Engineer: The surface our binder covers spans a short helix, several strands and the neighbouring loops of the ribosomal protein bS18 alanine N-acetyltransferase from Pseudidiomarina.

The target sequence is MAPRIVELVSYPSDMLEIEQACHFSPWSETTLRDCFRQSYLIYGALTEHNELLGYCIVQVIADEFNLMNIAVRPSHQGQGIGAQLLARLQESAAAAKAKIWLEVRVSNAQAIRLYESFGFKVIGKRPHYYRCATGYEDALVMGWHGEHATA

The starting 66-residue minibinder is MSEELREHLKKFRKFLKDFKEFKKFYSAFKKSGDASEDRERFYEETSPIYQRQYEKFQKKLEELLQ

Predicted complex (target, then binder):
Amino acid sequence: MAPRIVELVSYPSDMLEIEQACHFSPWSETTLRDCFRQSYLIYGALTEHNELLGYCIVQVIADEFNLMNIAVRPSHQGQGIGAQLLARLQESAAAAKAKIWLEVRVSNAQAIRLYESFGFKVIGKRPHYYRCATGYEDALVMGWHGEHATA
Amino acid sequence: MSEELREHLKKFRKFLKDFKEFKKFYSAFKKSGDASEDRERFYEETSPIYQRQYEKFQKKLEELLQ
């Protein structure tokens, strides 16, 4: 069954578990909860039984959308859930005539290819931005404008 | 009042509400003693975005009032 992509308006109980399973440097529970008390756009992927499979957290400031965090439960990765979250984000940004930007580890070739397939382009680089097991690694900064086809 | 001006003011009011909430969270973070690098980076990188957008709203408002 394909998941439902919905806007989350309150902190779901298993969000922290997913965050900790997905990221080398996970956000704290306080940070995750604070996103629901600020002007963020948060999408979740839910099963038919309302179980959270993944989410994305988007900072929205006028016509600038920043994809701050995206995570998909490890047991459900490789099923297109990340792409569905990204497509919903692009739909919202296009309706608002907004641009999207994001940062991604240079080593995350899979995510970079996904973003490129959705029309994102590299617009910059931040040296030594992400902590990793051997020290720090660079981030790519990627951007998207609603002029590109989503597919 | 033109429709374009009315819509601009609606968007500007929404923006100002969001900016006010952001300032409250940033102030609370600074008072908390929280040393989290990701939270510090978040607030430091976000604040100038709000300021730039505020200036853009003001410039557009001036244009619509001429």
């Amino acid at each position: 069954m394909a998941p439902r992509i919905v806007e989350l308006v309150s902190y779901p109980s298993d969000m922290l578990e997913i965050e900790q399973a997905c990221h080398f440097s996970p956000w704290s529970e306080t940070t995750l909860r604070d996103c629901f008390r600020q002007s963020y756009l948060i999408y979740g992927a839910l099963t038919e039984h309302n179980e959270l499979l993944g989410y994305c957290i988007v900072q929205v400031i006028a016509d600038e959308f920043n994809l701050m965090n995206i995570a998909v439960r490890p047991s459900h990765q490789g099923q297109g859930i990340g792409a569905q979250l990204l497509a919903r984000l692009q739909e919202s940004a296009a309706a608002a005539k907004a641009k999207i930007w994001l940062e991604v580890r240079v080593s995350n070739a899979q995510a970079i290819r996904l973003y490129e397939s959705f029309g994102f382009k590299v617009i910059g680089k931040r040296p030594h931005y992400y902590r990793c097991a051997t020290g720090y690694e660079d981030a790519l900064v990627m951007g998207w404008h609603g002029e590109h086809a989503t597919a | 009042m033109s429709e374009e001006l009315r819509e601009h003011l609606k968007k500007f009011r929404k923006f100002l509400k969001d900016f006010k909430e952001f300032k409250k969270f940033y102030s609370a973070f600074k008072k908390s003693g929280d040393a989290s690098e990701d939270r510090e980076r978040f607030y430091e990188e976000t604040s100038p975005i709000y300021q730039r957008q505020y200036e853009k709203f003001q410039k557009k408002l001036e244009e619509l009032l001429q």

Analyst: All structures and binding outcomes here are computed, not measured. The binder's second helix supplies most of the contacts, with a few from its first.

Engineer: In the first round, how do glutamate in place of the binder's Asp18 and aspartate in place of its Glu45 alter the interaction?

Analyst: The predicted interaction is enhanced, so the pair becomes the working design. Residue 18, in the first helix, still rests on the target's Ser39 but loses their hydrogen bond. In the second helix, Glu45 sits near the target's like-charged Glu103, whereas the shorter Asp45 forms a salt bridge with Arg126 and a hydrogen bond to Tyr129.

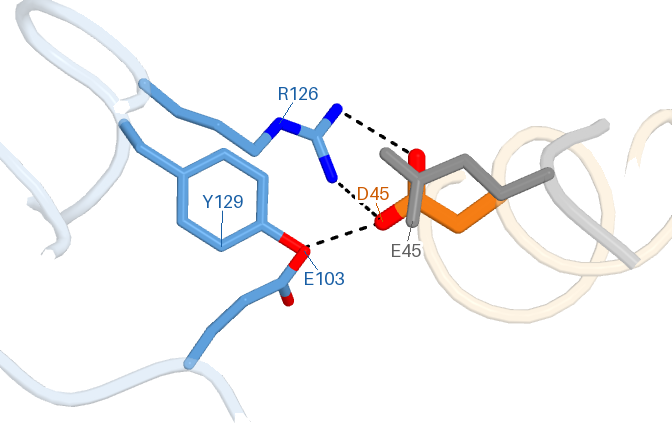
Aspartate (orange) in place of Glu45 (gray), with the target's Glu103, Arg126 and Tyr129 in blue. Dashes in these pictures mark polar contacts in a single prediction; a bond that most other predictions lack is treated as absent in the text.

Engineer: Would glutamate in place of the binder's Asp34 make binding worse or better?

Analyst: Worse, by prediction, so Asp34 stays. Neither side chain at this loop position holds a steady target contact, which leaves the result unexplained.

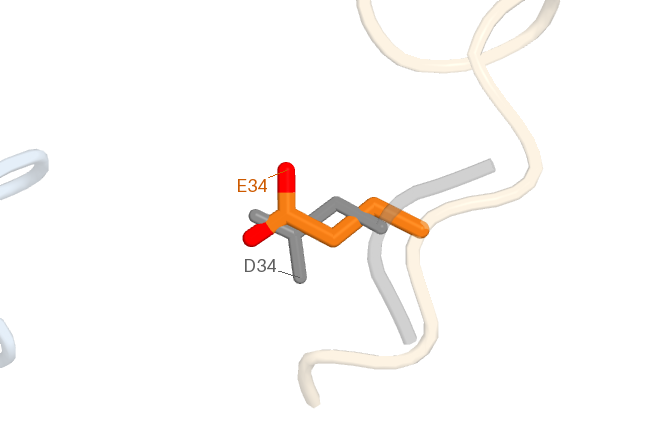
Glutamate in place of the binder's Asp34, with no target residue close enough to draw.

Engineer: What does leucine in place of Arg39, in the second helix, do?

Analyst: It greatly loosens the modelled interaction and is dropped. Arginine lies against the target's Thr30 and pairs with its Asp34. Leucine touches Thr31 but has no charge to offer, so the missing salt bridge is a likely cause.

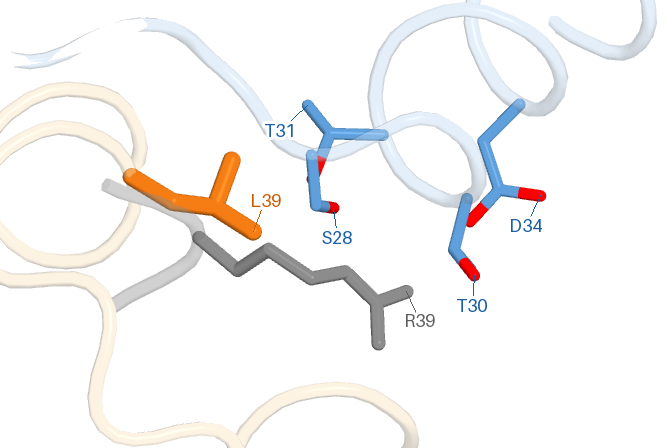
Leucine in place of Arg39, near the target's Ser28, Thr30, Thr31 and Asp34.

Engineer: What is the expected effect of aspartate in place of Glu18, reversing that earlier edit?

Analyst: Essentially none is expected, and Glu18 stays. The hydrogen bond to the target's Ser39 returns without evident benefit, suggesting that the first round's gain comes from Asp45.

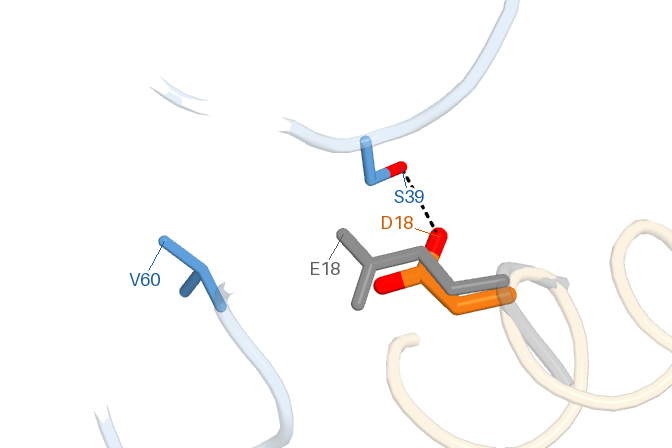
Aspartate in place of Glu18, beside the target's Ser39 and Val60.

Engineer: How does leucine in place of Phe42, in the second helix, alter the interaction?

Analyst: The predicted interaction is greatly enhanced, and Leu42 joins the working design. Phenylalanine contacts the target's Cys35, Tyr40 and Met68; leucine keeps Cys35 and turns to Trp27 and Thr31. The binder's Asp38 gains contacts with the target's Ser28 and Thr31, though its Arg41 lets go of Tyr129. The smaller side chain may let the helix settle more snugly.

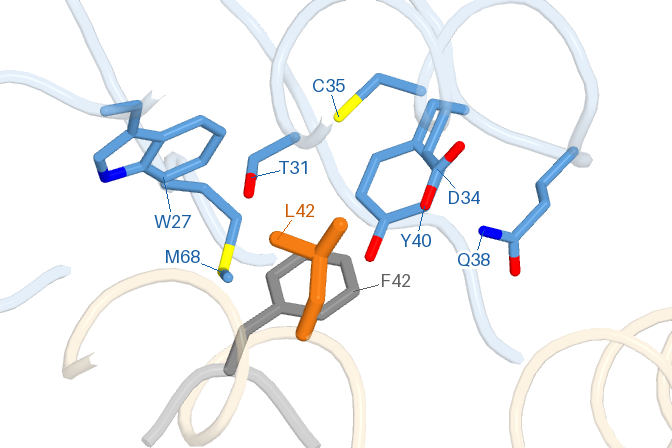
Leucine in place of Phe42, among the target's Trp27, Thr31, Asp34, Cys35, Gln38, Tyr40 and Met68.

Engineer: Would leucine in place of Asp45, with histidine in place of Arg52, be worse or better?

Analyst: Much worse in the prediction, so neither is kept. Asp45 by now only grazes the target's Tyr129, and leucine makes similarly faint contacts. Further along the helix, the shorter, mostly neutral histidine loses arginine's salt bridge to the target's Glu64. That could matter, but the two effects cannot be separated.

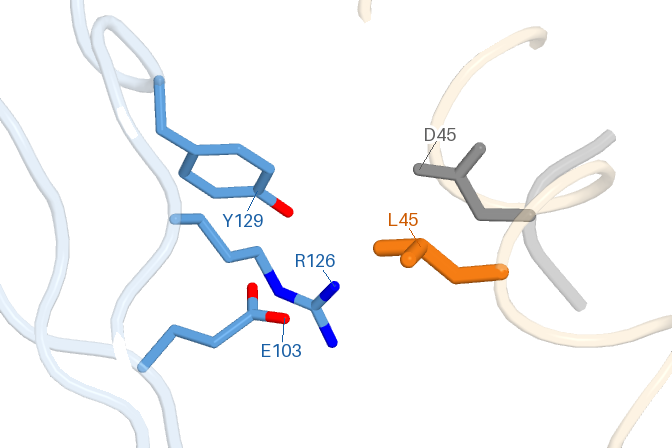
Leucine in place of Asp45, near the target's Glu103, Arg126 and Tyr129.

Engineer: What do glycine in place of Ile49 and histidine in place of Tyr50 do?

Analyst: They loosen the modelled interaction sharply and are discarded. No reliable bound arrangement emerges. Both original residues cover the target's Ile61, and Ile49 also meets its Trp101. The pair probably strips away hydrophobic packing, and glycine may also weaken the second helix.

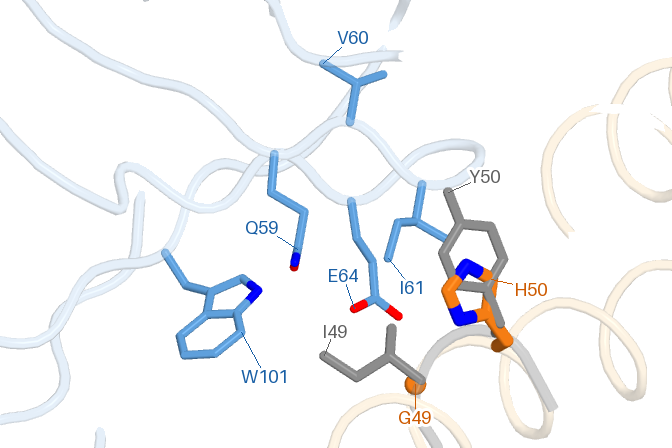
Glycine in place of Ile49 and histidine in place of Tyr50, laid onto the earlier pose by the target's Gln59, Val60, Ile61, Glu64 and Trp101.

Engineer: What should I expect from methionine in place of Leu42?

Analyst: It is expected to diminish binding greatly, so leucine stays. Methionine keeps the target's Trp27 and Thr31 but misses Cys35, and the binder's Arg41 loses its salt bridge to the target's Glu103. Leucine's compact, branched shape seems to matter beyond being hydrophobic.

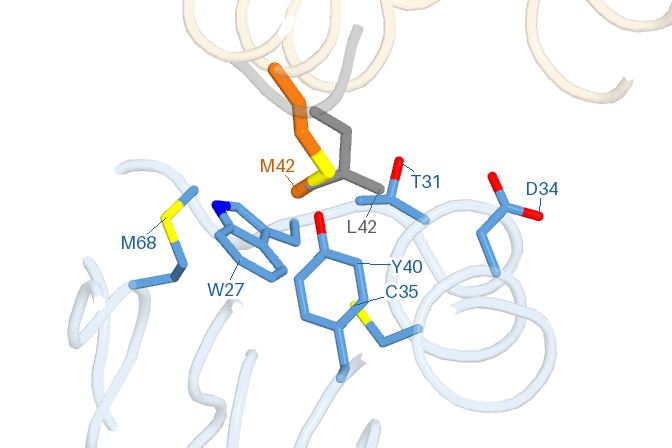
Methionine in place of Leu42, among the target's Trp27, Thr31, Asp34, Cys35, Tyr40 and Met68.

Engineer: How does aspartate in place of Phe57 alter the interaction?

Analyst: The computed interaction is severely diminished, and Phe57 remains. Its ring, late in the second helix, rests on the target's Ala62. With aspartate there is no dependable placement of the binder, plausibly because a small charged group cannot cover that nonpolar spot.

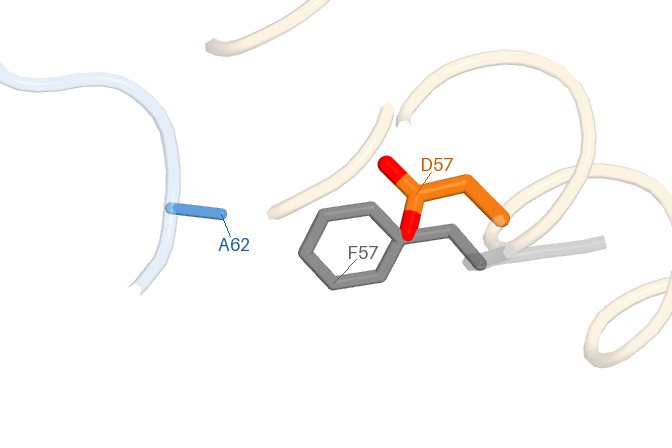
Aspartate in place of Phe57, by the target's Ala62.

Engineer: Is glutamine in place of Glu21, in the first helix, worse or better?

Analyst: Far worse, as modelled, so it is left out. Glutamate only brushes the target's Arg37, Gln38 and Ser39, while glutamine hydrogen-bonds to the Arg37 backbone. New salt bridges appear elsewhere, but the binder's Arg41 loses the target's Glu103, and Leu42 loses Thr31 and Cys35. The new bond may come at the cost of seating the second helix.

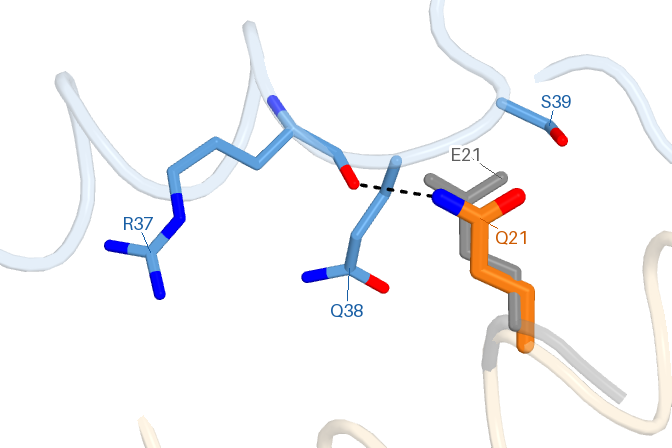
Glutamine in place of Glu21, beside the target's Arg37, Gln38 and Ser39.

Engineer: What do aspartate in place of Glu21 and isoleucine in place of Gln53 do?

Analyst: They loosen the predicted interaction greatly, and neither carries forward. Asp21 makes no lasting contact. In the second helix, Gln53 touches the target's Ile61 and Ala62 and hydrogen-bonds to Glu64; isoleucine touches Ile61 and Glu64 but cannot make that bond. Either edit could be responsible.

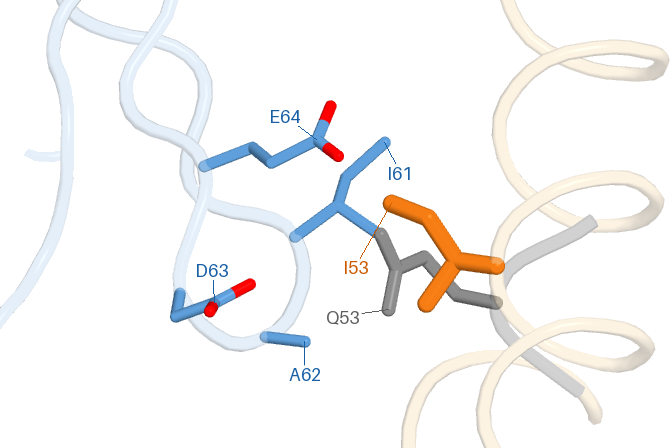
Isoleucine in place of Gln53, near the target's Ile61, Ala62, Asp63 and Glu64.

Engineer: What is the expected effect of arginine in place of Phe25?

Analyst: It is expected to diminish binding, so Phe25 stays. This first-helix ring lies across the target's Asp34, Arg37 and Gln38, and arginine retains only Gln38. A flat nonpolar face seems to suit this patch, despite its polar residues.

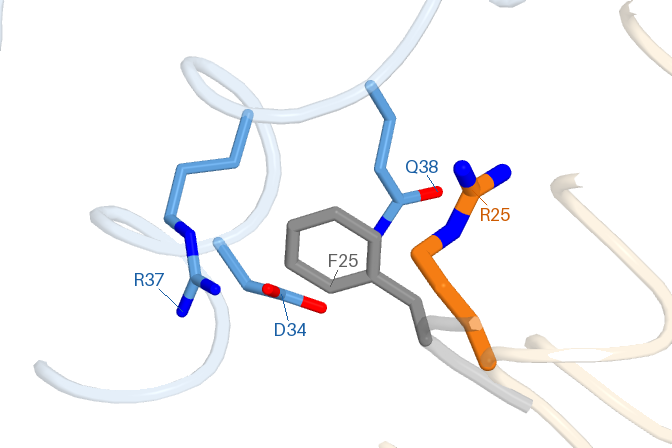
Arginine in place of Phe25, by the target's Asp34, Arg37 and Gln38.

Engineer: How do glutamine in place of Glu18 and tyrosine in place of Leu42 alter the interaction?

Analyst: The predicted interaction is greatly diminished, and both are dropped. Gln18 keeps the target's Ser39 and adds a hydrogen bond to its Val60 backbone. Tyr42 trades the target's Trp27, Thr31 and Cys35 for Met68 and a hydrogen bond to Tyr40, while the binder's Asp38 loses contacts. This resembles the phenylalanine arrangement, hinting that rings fit poorly, though tyrosine is not tested alone.

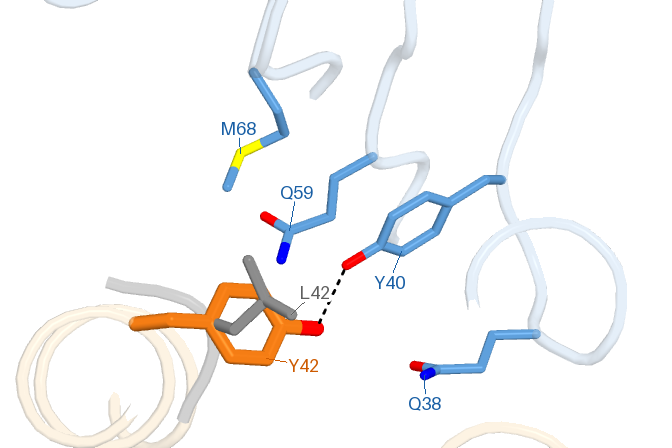
Tyrosine in place of Leu42, with the old binder laid onto the new pose, near the target's Gln38, Tyr40, Gln59 and Met68.

Engineer: Would lysine in place of Tyr43 be worse or better?

Analyst: Much worse by prediction, so tyrosine is retained. From the second helix it hydrogen-bonds to the target's Asp34 and Gln38, whereas the lysine variant has no trustworthy bound position. A flexible charged chain presumably cannot stand in for a hydroxyl held on a rigid ring.

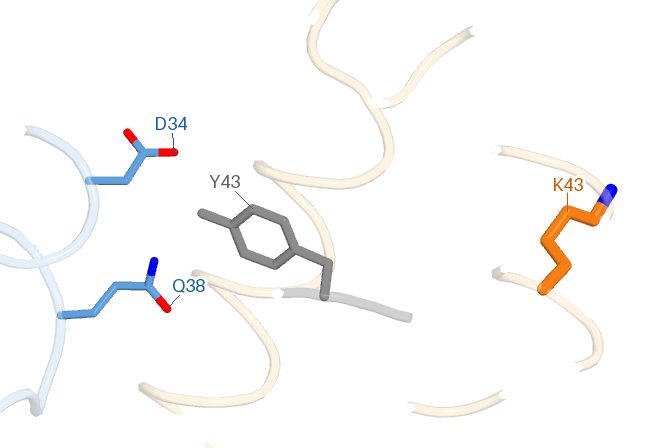
Lysine in place of Tyr43, laid onto the earlier pose beside the target's Asp34 and Gln38.

Engineer: What does serine in place of Thr46 do?

Analyst: Nothing notable; the modelled interaction holds, and the working design keeps threonine. Both hydrogen-bond from the second helix to the target's Gln59, so the methyl group appears dispensable.

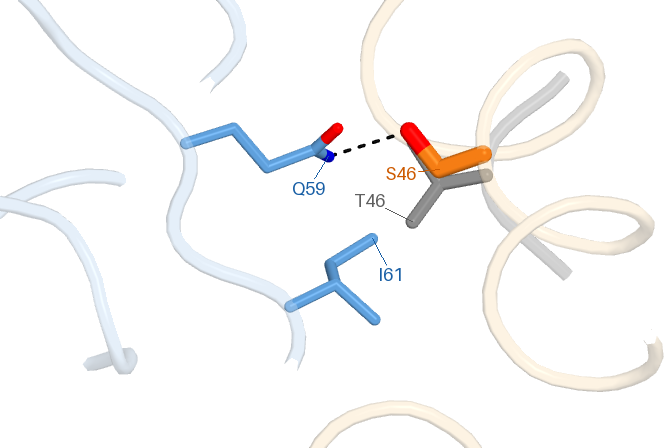
Serine in place of Thr46, near the target's Gln59 and Ile61.

Engineer: What should I expect from serine in place of Asp38 with glutamate in place of Arg41?

Analyst: They are expected to diminish binding greatly and are set aside. Serine keeps the target's Trp27 and hydrogen bonds to Thr31 and the Ser28 backbone, but loses the Ser28 side chain and the packing on Thr31. Glu41 gives up arginine's hold on the target's Met68 and salt bridge to Glu103, merely skimming Tyr129. Reversing charge near an acid is a plausible cause, though not isolated.

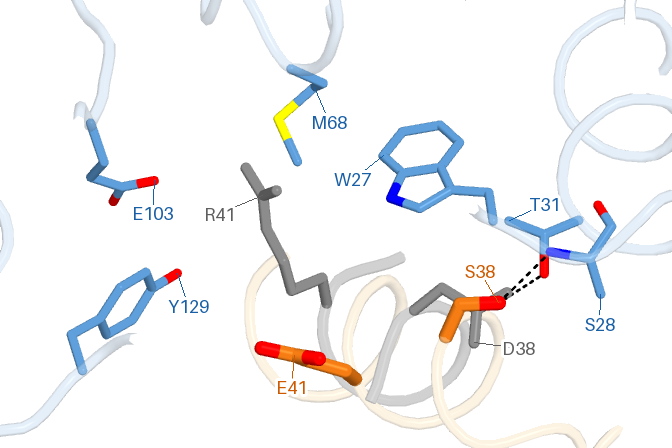
Serine in place of Asp38 and glutamate in place of Arg41, with the target's Trp27, Ser28, Thr31, Met68, Glu103 and Tyr129.

Engineer: How does tyrosine in place of Glu21 alter the interaction?

Analyst: The computed interaction is greatly diminished, so Glu21 stays. Where glutamate hardly touches, tyrosine bonds to the target's Arg37 backbone and leans on Gln38. As with glutamine, the binder's Arg41 and Leu42 lose contacts, again suggesting a disturbed second helix.

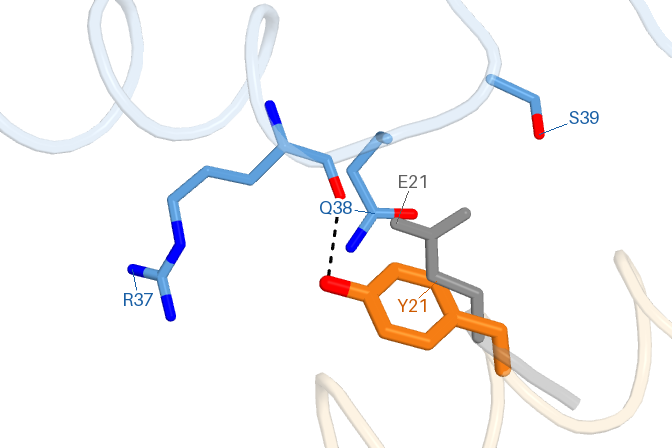
Tyrosine in place of Glu21, beside the target's Arg37, Gln38 and Ser39.

Engineer: Are tyrosine in place of Phe25 and alanine in place of Glu37 worse or better?

Analyst: Worse, as predicted binding goes, and neither is adopted. Tyr25 keeps the target's Arg37 and Gln38 but loses Asp34. Ala37, early in the second helix, gives up faint contacts with the target's Ser25, Tyr129 and Arg131. Their separate shares are unknown.

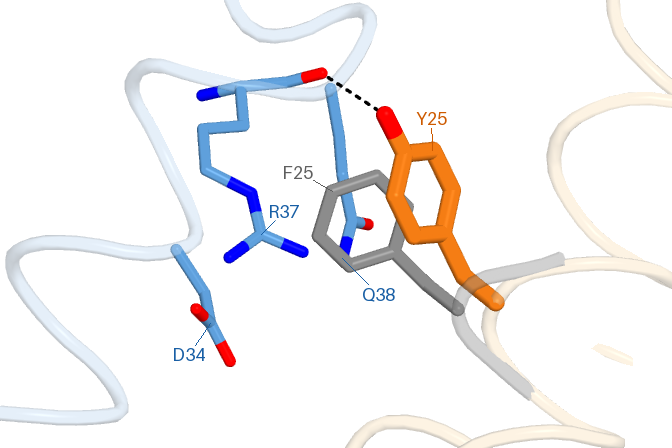
Tyrosine in place of Phe25, by the target's Asp34, Arg37 and Gln38.

Engineer: Which design comes out best overall?

Analyst: The one carrying Glu18, Leu42 and Asp45. It is predicted to bind far better than the start, with a confidently modelled interface.

Its sequence is MSEELREHLKKFRKFLKEFKEFKKFYSAFKKSGDASEDRERLYEDTSPIYQRQYEKFQKKLEELLQ

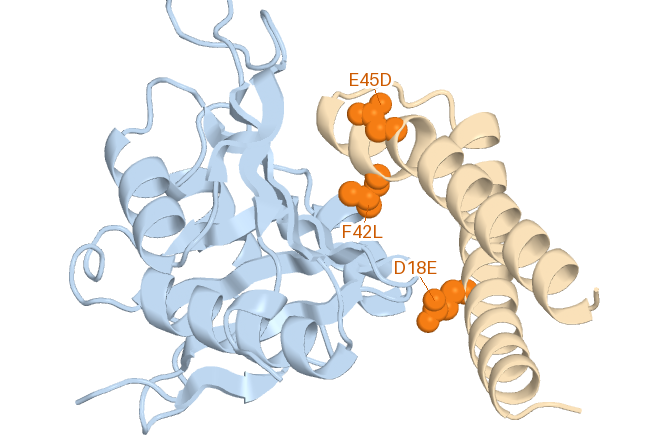
The whole final complex, with the target pale blue, the binder pale orange and the side chains that differ from the start as orange spheres.

Engineer: What does this target want from a binder?

Analyst: The predictions favor leucine at binder position 42, against the target's Trp27, Thr31 and Cys35, over methionine or a ring. They favor nonpolar cover from Phe25 and Phe57, and probably from Ile49 and Tyr50 over the target's Ile61.

Around these, they favor arginines at 39, 41 and 52 facing the target's Asp34, Glu103 and Glu64, with hydrogen bonds from the binder's Asp38, Tyr43 and Gln53. Of those, only 39 and 43 are tested alone. Position 46 accepts either small hydroxyl side chain, 18 appears to accept either acid, and 45 seems to prefer aspartate.

Avoid putting charge in place of the contacting aromatics, removing those salt bridges, or replacing Glu21 for an extra hydrogen bond, since in these models new contacts there accompany losses around Arg41 and Leu42.